The surface this antibody Fv covers on its target, a DUF3081 domain-containing protein from Gammaproteobacteria, combines a partly charged helix, strands rich in hydrophobic side chains, an acidic loop bearing a tyrosine, and a histidine-containing turn.

Target sequence: MEKEHKIDVKQALRVFDKATREGEKRDDGWHYRGLTCSTDFDGYTVFISDGRAQLTVFFHNKYTVDYGNPLELQEFVDLLAKIDRADS

Starting design: VH: QVQLVQSGAEVKKPGASVKVSCKASGYTFTKSALNWMRQAPGQGLEWMGWIIPIDGDTTYADKFQGRVTFTLDTSISTAYMELSRLRSDDTAVYYCAREAPFLELFAYAFDIWGQGTLVTVSS VL: DVVMTQSPLSLPVTLGQPASISCRSSQSLVNFLDKNRLHWYLQKPGQSPQLLIYLASNRFSGVPDRFSGSGSGTDFTLKISRVEAEDVGVYYCMQSVEEPFTFGQGTKLEIK

Co-folded model of the target and the binder:
């Protein structure tokens, strides 16, 4: 039984980059197309969330992802892919 | 003050091992990756690899694979580089350096360097 | 491995005059975010390297504005608009687009 999630970290970082260029900056980060994108105050860690799942990215493509169930993870991954493909 | 402080100079014989320490202060050690470089006398810089405190994962340049080991002691914010089966051409200053935060999505530039540790290998 | 080639290797400069250092890579340094993973360091005599420019053109904090970086792809330049005595040392470019991370040979800048 395969339980492994597979986050495309490069895709996630492309999405983060779009959010910082095109998103709305608020107190909790950049809001962009249903995502909230931020860093910790030290700048070592990148956070991307759709409100249900949260991706945390560290140096050298290391990551963790928190989600309640597999559907929430799948919806989050699909949203990253949709935003990555979008022109704006 | 963010700084990396390395252990003192060492004199070793061929065939021995050396372990250089690199103690971090002034930043969150467990989130940052550390890289090791060396510089032979009068020569340029050579990258040896990195270690990530988050999971202890390492990468070594092929030239050093099998002879170098990077380790951590997170309780004292310290990284170690151990080089075994030393040869005379391992004589160099060894540097640790951190990967800079805040430089646009993991630039992998090195903003803070240790002071260097001279390792002399001679018979 | 990505080969980084600097020129000149020795750069004698008159105080107050401009200086320019070239760095070429054997392959493109553009990453998946369209950023040039090319950095410049200065190693002053007897010191550790210090970061000057990151991602080809961004001046690191505390670096004087007489330093500038430019270029993209495989061809990069570091310029000093007006050389001062404290600029003496060896300048290195470094790529971080793929492992092993590699440095240029260094350019020794000295006052003539």
């Amino acid at each position: 039984m395969e339980k492994e999630h597979k986050i495309d970290v490069k895709q996630a970082l492309r999405v983060f980059d779009k959010a910082t260029r095109e998103g709305e900056k608020r107190d909790d980060g950049w809001h962009y197309r249903g995502l909230t994108c931020s860093t910790d105050f030290d700048g070592y860690t990148v956070f991307i969330s759709d409100g249900r799942a949260q991706l945390t990215v560290f140096f050298h493509n290391k990551y963790t992802v928190d989600y309640g169930n597999p559907l929430e993870l799948q919806e989050f991954v699909d949203l990253l892919a949709k935003i990555d493909r979008a022109d704006s | 003050q963010v700084q990396l402080v390395q252990s003192g100079a060492e004199v070793k014989k061929p065939g021995a091992s050396v372990k250089v320490s690199c103690k971090a202060s002034g930043y969150t050690f467990t989130k940052s990756a550390l890289n090791w470089m060396r510089q032979a006398p009068g020569q340029g810089l050579e990258w040896m690899g990195w270690i990530i405190p988050i999971d202890g994962d390492t990468t070594y340049a092929d030239k050093f694979q099998g002879r170098v080991t990077f380790t951590l002691d997170t309780s004292i914010s310290t990284a170690y580089m151990e080089l075994s089966r030393l040869r005379s051409d391992d004589t160099a200053v060894y540097y640790c350096a951190r990967e800079a935060p805040f430089l646009e999505l993991f630039a992998y530039a090195f903003d803070i360097w240790g002071q260097g540790t001279l390792v002399t290998v001679s018979s | 491995d990505v080969v980084m080639t600097q020129s000149p290797l020795s750069l004698p400069v008159t105080l107050g005059q401009p200086a320019s250092i070239s760095c070429r890579s054997s392959q493109s340094l553009v990453n998946f975010l369209d950023k040039n993973r090319l950095h410049w360091y200065l190693q002053k005599p007897g010191q550790s390297p210090q970061l000057l420019i990151y991602l080809a053109s961004n001046r690191f904090s505390g670096v004087p504005d007489r330093f500038s970086g430019s270029g993209s792809g495989t061809d990069f330049t570091l310029k000093i608009s007006r050389v001062e005595a404290e600029d003496v040392g060896v300048y290195y470019c470094m790529q971080s687009v793929e492992e092993p991370f590699t440095f240029g040979q260094g350019t020794k800048l000295e006052i003539k």

All structures and binding effects described here are computed, not measured. Numbering runs sequentially along each chain. Binder residues are marked VH or VL, and unmarked residues belong to the target. The baseline is the best design so far.

## Round 1: VH 101

The VH P101R variant's predicted affinity sinks far below the baseline. The proline rests against target Gly43 and Tyr44. Arginine trades these contacts for a salt bridge to Asp42, while VH Tyr27 and VH Lys31 leave Tyr44 and VH Ile54 leaves Phe58. The charge pair apparently cannot repay the lost fit, and proline stays.

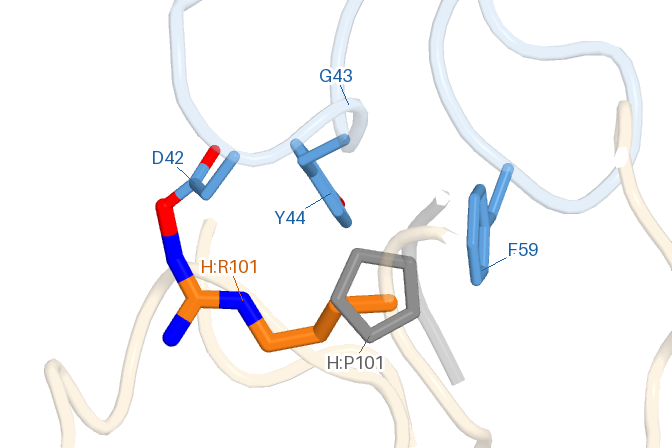
VH P101R, with the old side chain gray, the new one orange, and target Asp42, Gly43, Tyr44 and Phe59 blue. The close-ups each come from a single predicted structure, whose polar contacts are dashed; the text goes by what most predictions agree on, which may be fewer bonds.

## Round 2: Around His60 and Phe58

VH A33E/I54R/E99V with VL F101Y is predicted to be affinity-enhancing. VH Val99 keeps its predecessor's contact with Phe59 but gives up the hydrogen bond to His60. VH Glu33 now supplies one, where alanine hardly reached the histidine. VH Arg54 still lies against Phe58, and VL residue 101 only grazes His60 in either form.

Relocating the carboxylate may satisfy His60 while giving Phe59 a nonpolar neighbor, although no replacement is tested alone. All four enter the baseline.

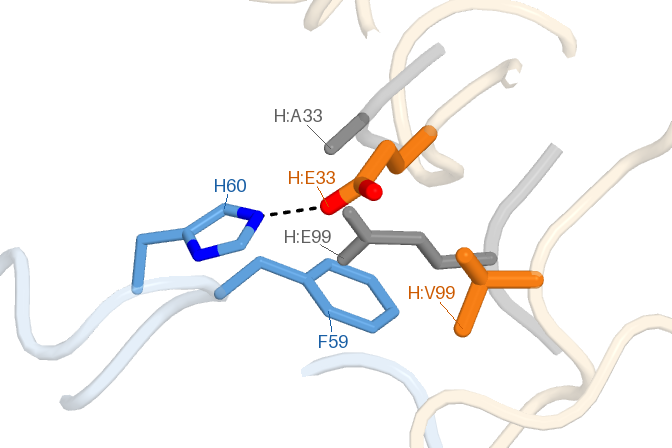
VH E99V and VH A33E beside target Phe59 and His60.

## Round 3: Across both chains

Put simply, VH S32R/I52V with VL L33Y/Y101E is expected to make the binder stick far less tightly. In the baseline, VH Ser32 meets Tyr44, VH Ile52 meets His60 and Lys62, and VL Leu33 meets Leu13 and Arg14. The variant cannot be placed reliably on the target, so contacts offer no explanation. It is set aside.

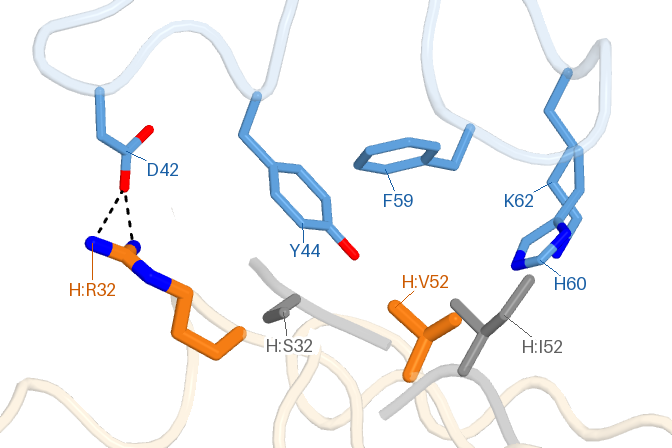
VH S32R/I52V with target Asp42, Tyr44, Phe59, His60 and Lys62.

## Round 4: VH 52

If the binder takes on VH I52Y, its modelled engagement is roughly preserved. Tyrosine keeps isoleucine's contact with Lys62, exchanges His60 for Phe58 and Phe59, and hydrogen-bonds to the Phe59 backbone. The extra interactions bring no clear advantage, so isoleucine remains.

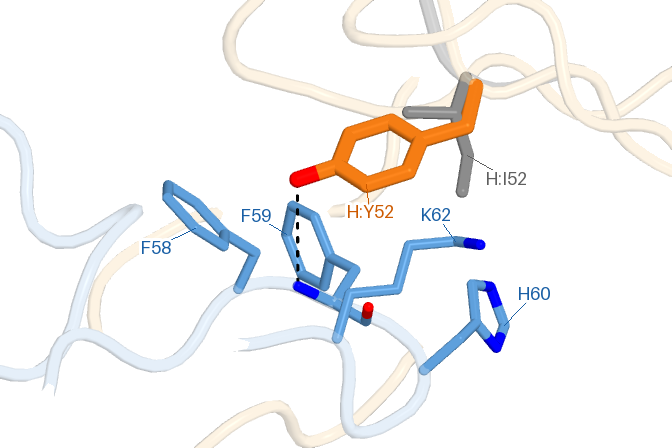
VH I52Y beside target Phe58, Phe59, His60 and Lys62.

## Round 5: The VH loops

Set against the baseline, VH T28N/I52H/R54Y/Y108F is a far weaker predicted binder. VH Phe108 still touches Phe59 and His60 but lacks the hydroxyl for tyrosine's hydrogen bond to the His60 backbone. VH His52 contacts Phe59 instead of His60 and Lys62, while VH residues 28 and 54 keep their partners. Elsewhere, VH Phe102 loses its backbone hydrogen bond to Gly43. The missing bonds may contribute, but their effects cannot be separated. The baseline stands.

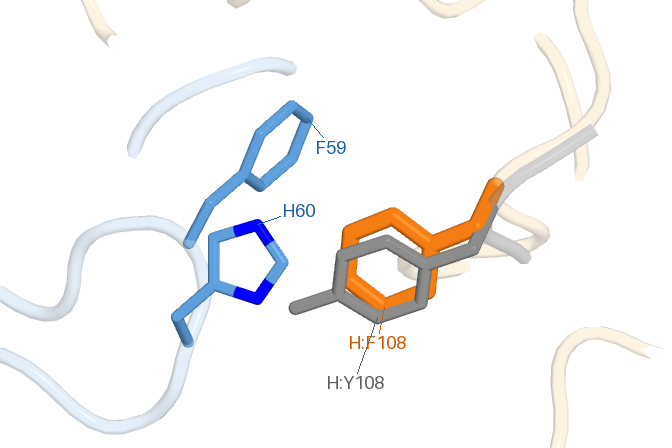
VH Y108F beside target Phe59 and His60.

## Round 6: Isoleucine at VL 32

The VL F32I variant's computed affinity decreases. Phenylalanine spans Lys10 and Leu13 on the helix, whereas isoleucine reaches only Lys10. VH Leu105 also parts from Asp17. A broad ring seems to cover this surface better than a shorter, branched side chain, and phenylalanine is retained.

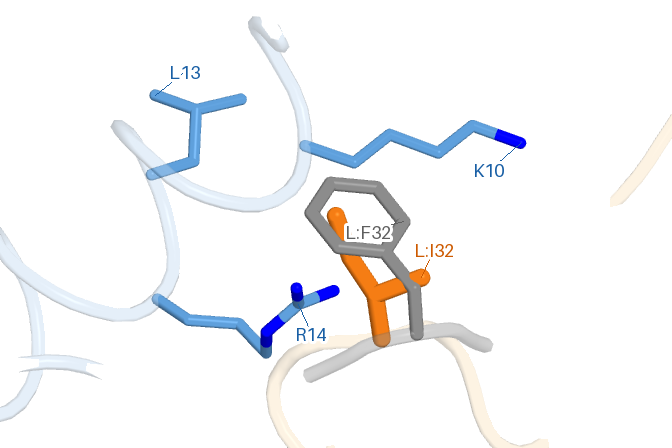
VL F32I beside target Lys10, Leu13 and Arg14.

## Round 7: VH 53

The VH P53A variant's predicted affinity rises above the baseline. Neither proline nor alanine touches the target consistently, although VH Thr28 gains a hydrogen bond to Asp42. Removing the proline ring may let CDR-H2 settle differently, but the contacts do not establish a cause. Alanine is carried forward.

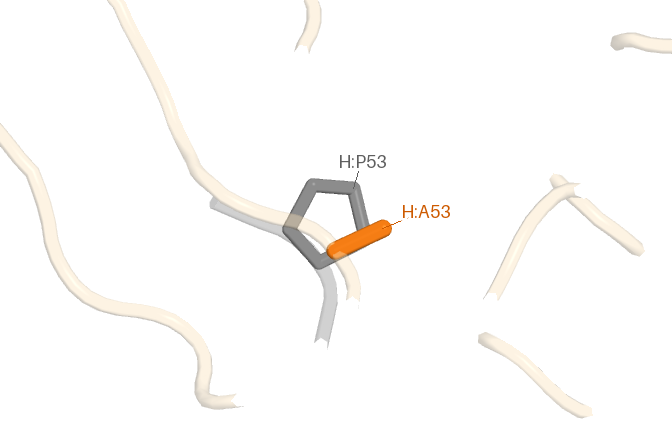
VH P53A, with no target residue near enough to be drawn.

## Round 8: CDR-H2, H3 and L3

VH I52D/F102G/E104G with VL V97L is modelled as affinity-enhancing. VH Asp52 exchanges isoleucine's packing against His60 and Lys62 for a salt bridge to Lys62. VH Gly102 gives up the ring's packing against Phe16, Thr39 and Gly43 but retains the backbone hydrogen bond to Gly43. VH residue 104 and VL residue 97 make no lasting target contact before or after.

There are apparent costs: VH Trp50 loses its hydrogen bond to His60, VH Leu105 leaves Leu13, and VH Arg54 approaches the like charge of Lys62. The new salt bridge plausibly helps, but the gain belongs to the whole set, which joins the baseline.

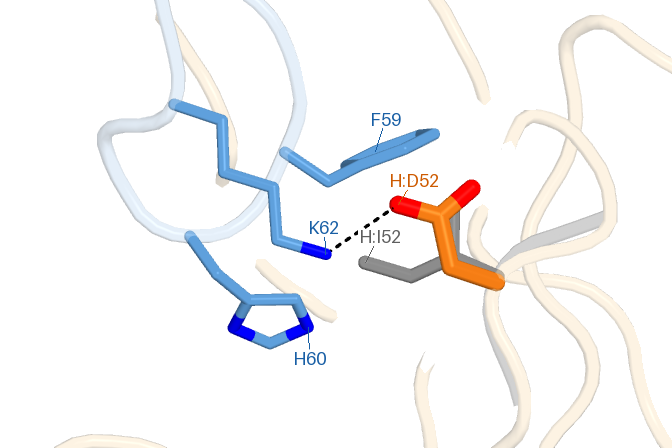
VH I52D beside target Phe59, His60 and Lys62.

## Round 9: Arginine at VL 32

VL F32R is predicted to make the binder hold the target far less tightly. The ring that covered Lys10 and Leu13 is gone, and no dependable bound arrangement emerges. Repulsion from Lys10 and Arg14 is a reasonable inference. Phenylalanine stays.

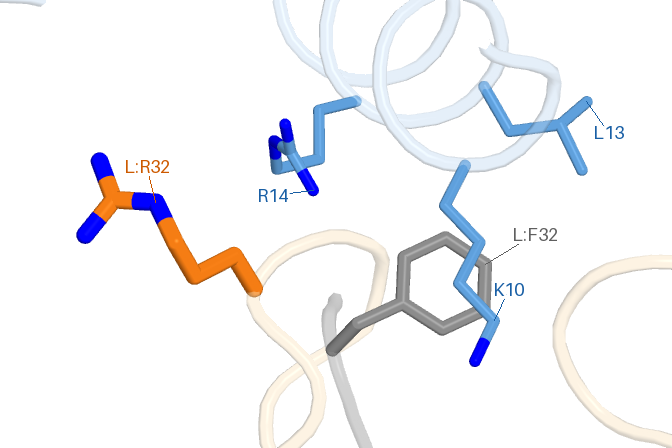
VL F32R with target Lys10, Leu13 and Arg14.

## Round 10: CDR-H1, H3 and L1

If the binder takes on VH T28I/S32G/Y108I with VL F32V, its engagement is expected to be severely impaired. VH Ile108 loses tyrosine's packing and hydrogen bond at Phe59 and His60. VH Gly32 merely brushes Tyr44, VH Ile28 loses already marginal contacts, and VL Val32 misses Leu13. The bond between VH Gly102 and Gly43 also disappears. With several patches thinned at once, no single cause can be assigned, and the set is dropped.

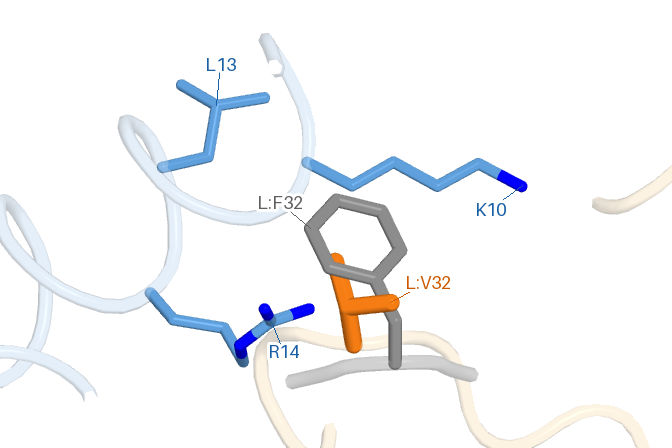
VL F32V beside target Lys10, Leu13 and Arg14.

## Round 11: VL 34

Compared with the baseline, VL D34G is a weaker predicted binder. Neither residue holds a target contact, but neighboring VL Leu33 loses touch with Leu13. Glycine may loosen the loop that presents this leucine to the helix. Aspartate is kept.

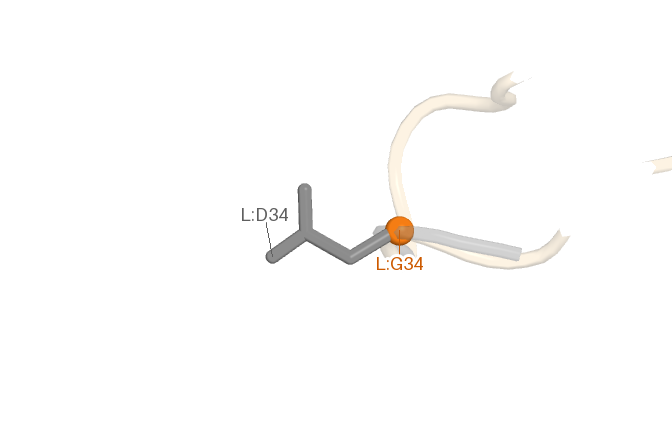
VL D34G, with no target residue close enough to show.

## Round 12: CDR-H2 and H3

The VH W50T/R54I/P101F/L105K variant's computed affinity decreases sharply. In the baseline, VH Trp50 meets His60, VH Arg54 meets Phe58, VH Pro101 meets Gly43 and Tyr44, and VH Leu105 meets Phe16 and Asp17. The variant's placement is too uncertain to reveal which change matters, and none is adopted.

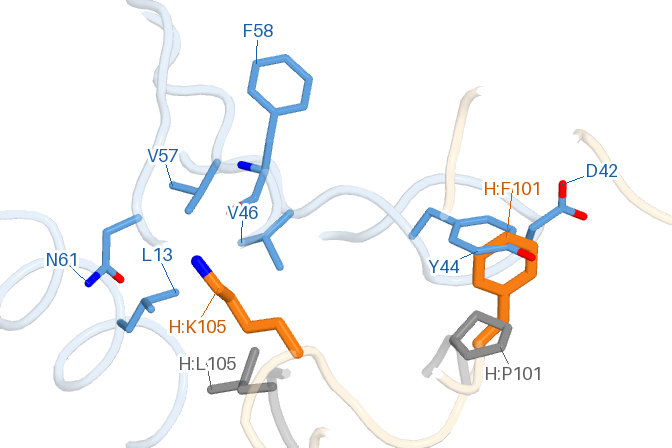
VH P101F/L105K overlaid on the baseline pose, with target Leu13, Asp42, Tyr44, Val46, Val57, Phe58 and Asn61.

## Round 13: CDR-H3 and L1

With VH R98L/F106I and VL F32V/L33I, predicted affinity falls far below the baseline. VH Phe106 nestles among Leu13, Val46, Val57, Phe58 and Phe59, whereas isoleucine only skims Leu13. VH Leu98 loses arginine's hydrogen bond to Tyr44, and VL Val32 again misses Leu13, while VL Ile33 keeps leucine's partners.

New backbone hydrogen bonds to the acidic loop evidently do not compensate. Vacating the hydrophobic patch is a likely contributor, though it is not isolated here. The baseline is unchanged.

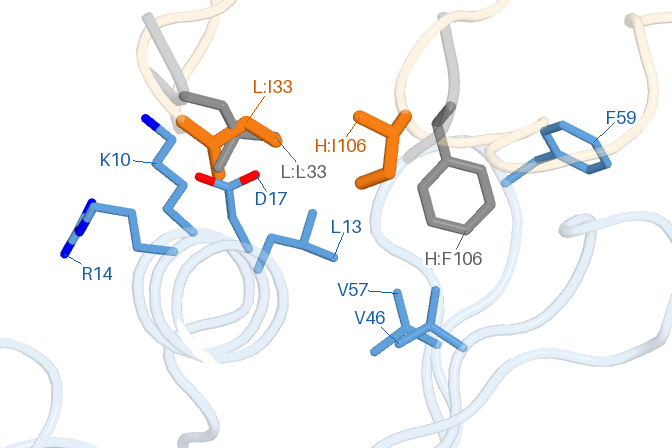
VH F106I and VL L33I with target residues including Leu13, Arg14, Val46, Val57 and Phe59.

## Round 14: Tyrosine at VL 32

VL F32Y is modelled as essentially affinity-neutral. Tyrosine covers Lys10 and Leu13 as phenylalanine does, and VH Leu105 regains Leu13. Alongside the isoleucine and arginine results, this suggests that the aromatic ring is what counts. The baseline keeps phenylalanine.

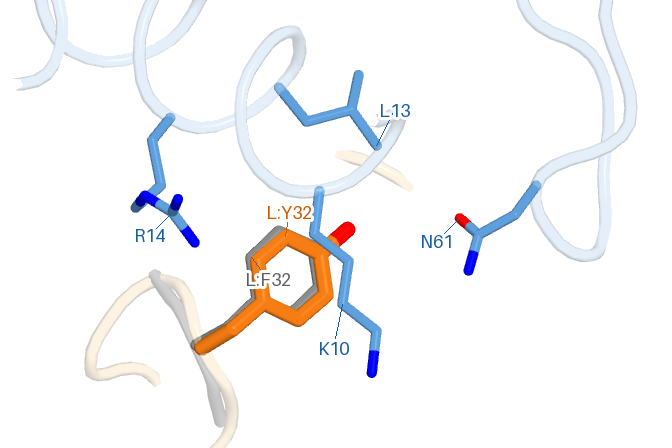
VL F32Y beside target Lys10, Leu13, Arg14 and Asn61.

## Round 15: VH 50

Put simply, VH W50L makes the binder's predicted grip far looser. Tryptophan lies against His60, which leucine scarcely reaches. VH Pro101 also loses Gly43, and VL Leu33 loses Leu13, suggesting that the large indole helps seat the whole Fv. Tryptophan stays.

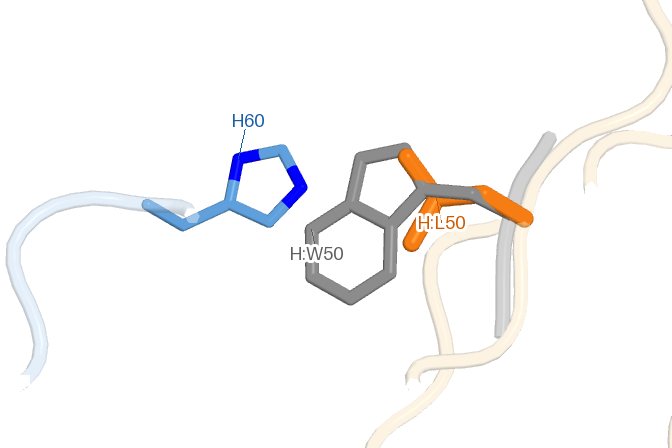
VH W50L beside target His60.

## What the target favors

The best design is the baseline established in round 8, predicted to bind far better than the start. It carries VH A33E/I52D/P53A/I54R/E99V/F102G/E104G and VL V97L/F101Y.

Final design: VH: QVQLVQSGAEVKKPGASVKVSCKASGYTFTKSELNWMRQAPGQGLEWMGWIDARDGDTTYADKFQGRVTFTLDTSISTAYMELSRLRSDDTAVYYCARVAPGLGLFAYAFDIWGQGTLVTVSS VL: DVVMTQSPLSLPVTLGQPASISCRSSQSLVNFLDKNRLHWYLQKPGQSPQLLIYLASNRFSGVPDRFSGSGSGTDFTLKISRVEAEDVGVYYCMQSLEEPYTFGQGTKLEIK

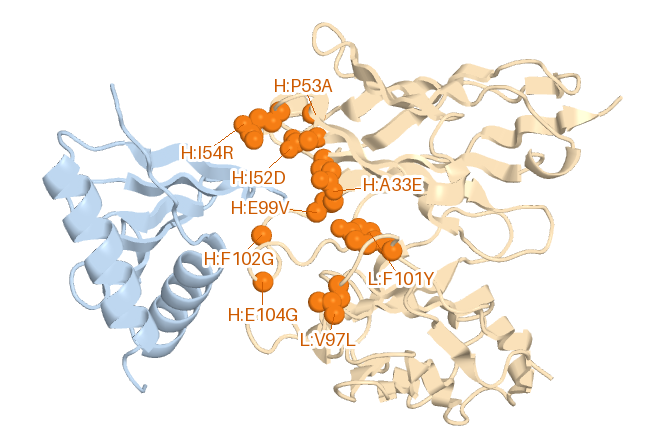
The final complex, with the target pale blue, the binder pale orange, and side chains that differ from the start as orange spheres.

The predictions favor aromatic side chains at the main packing sites: VH Phe106 in the hydrophobic patch, VH Trp50 against His60, VH Tyr108 at Phe59 and the His60 backbone, and phenylalanine or tyrosine at VL 32 across the helix. Single replacements support this at VH 50 and VL 32, while the evidence at VH 106 and VH 108 comes from combinations. VH Val99, VH Leu105 and VL Leu33 add nonpolar packing.

Around these, the favored design offers matched polar partners. VH Glu33 hydrogen-bonds to His60, and VH Asp52, VH Asp55 and VH Asp57 pair with Lys62. At the acidic loop, VH Lys31 pairs with Asp40, VH Arg98 bonds to Tyr44, and compact VH Ser32 and VH Pro101 fit against that tyrosine. VH Gly102 holds Gly43 through backbone alone.

The predictions argue against swapping the central rings for aliphatic side chains and against arginine at VH 101 or VL 32. Positions without direct contacts also deserve care: alanine is favored over proline at VH 53, and aspartate over glycine at VL 34.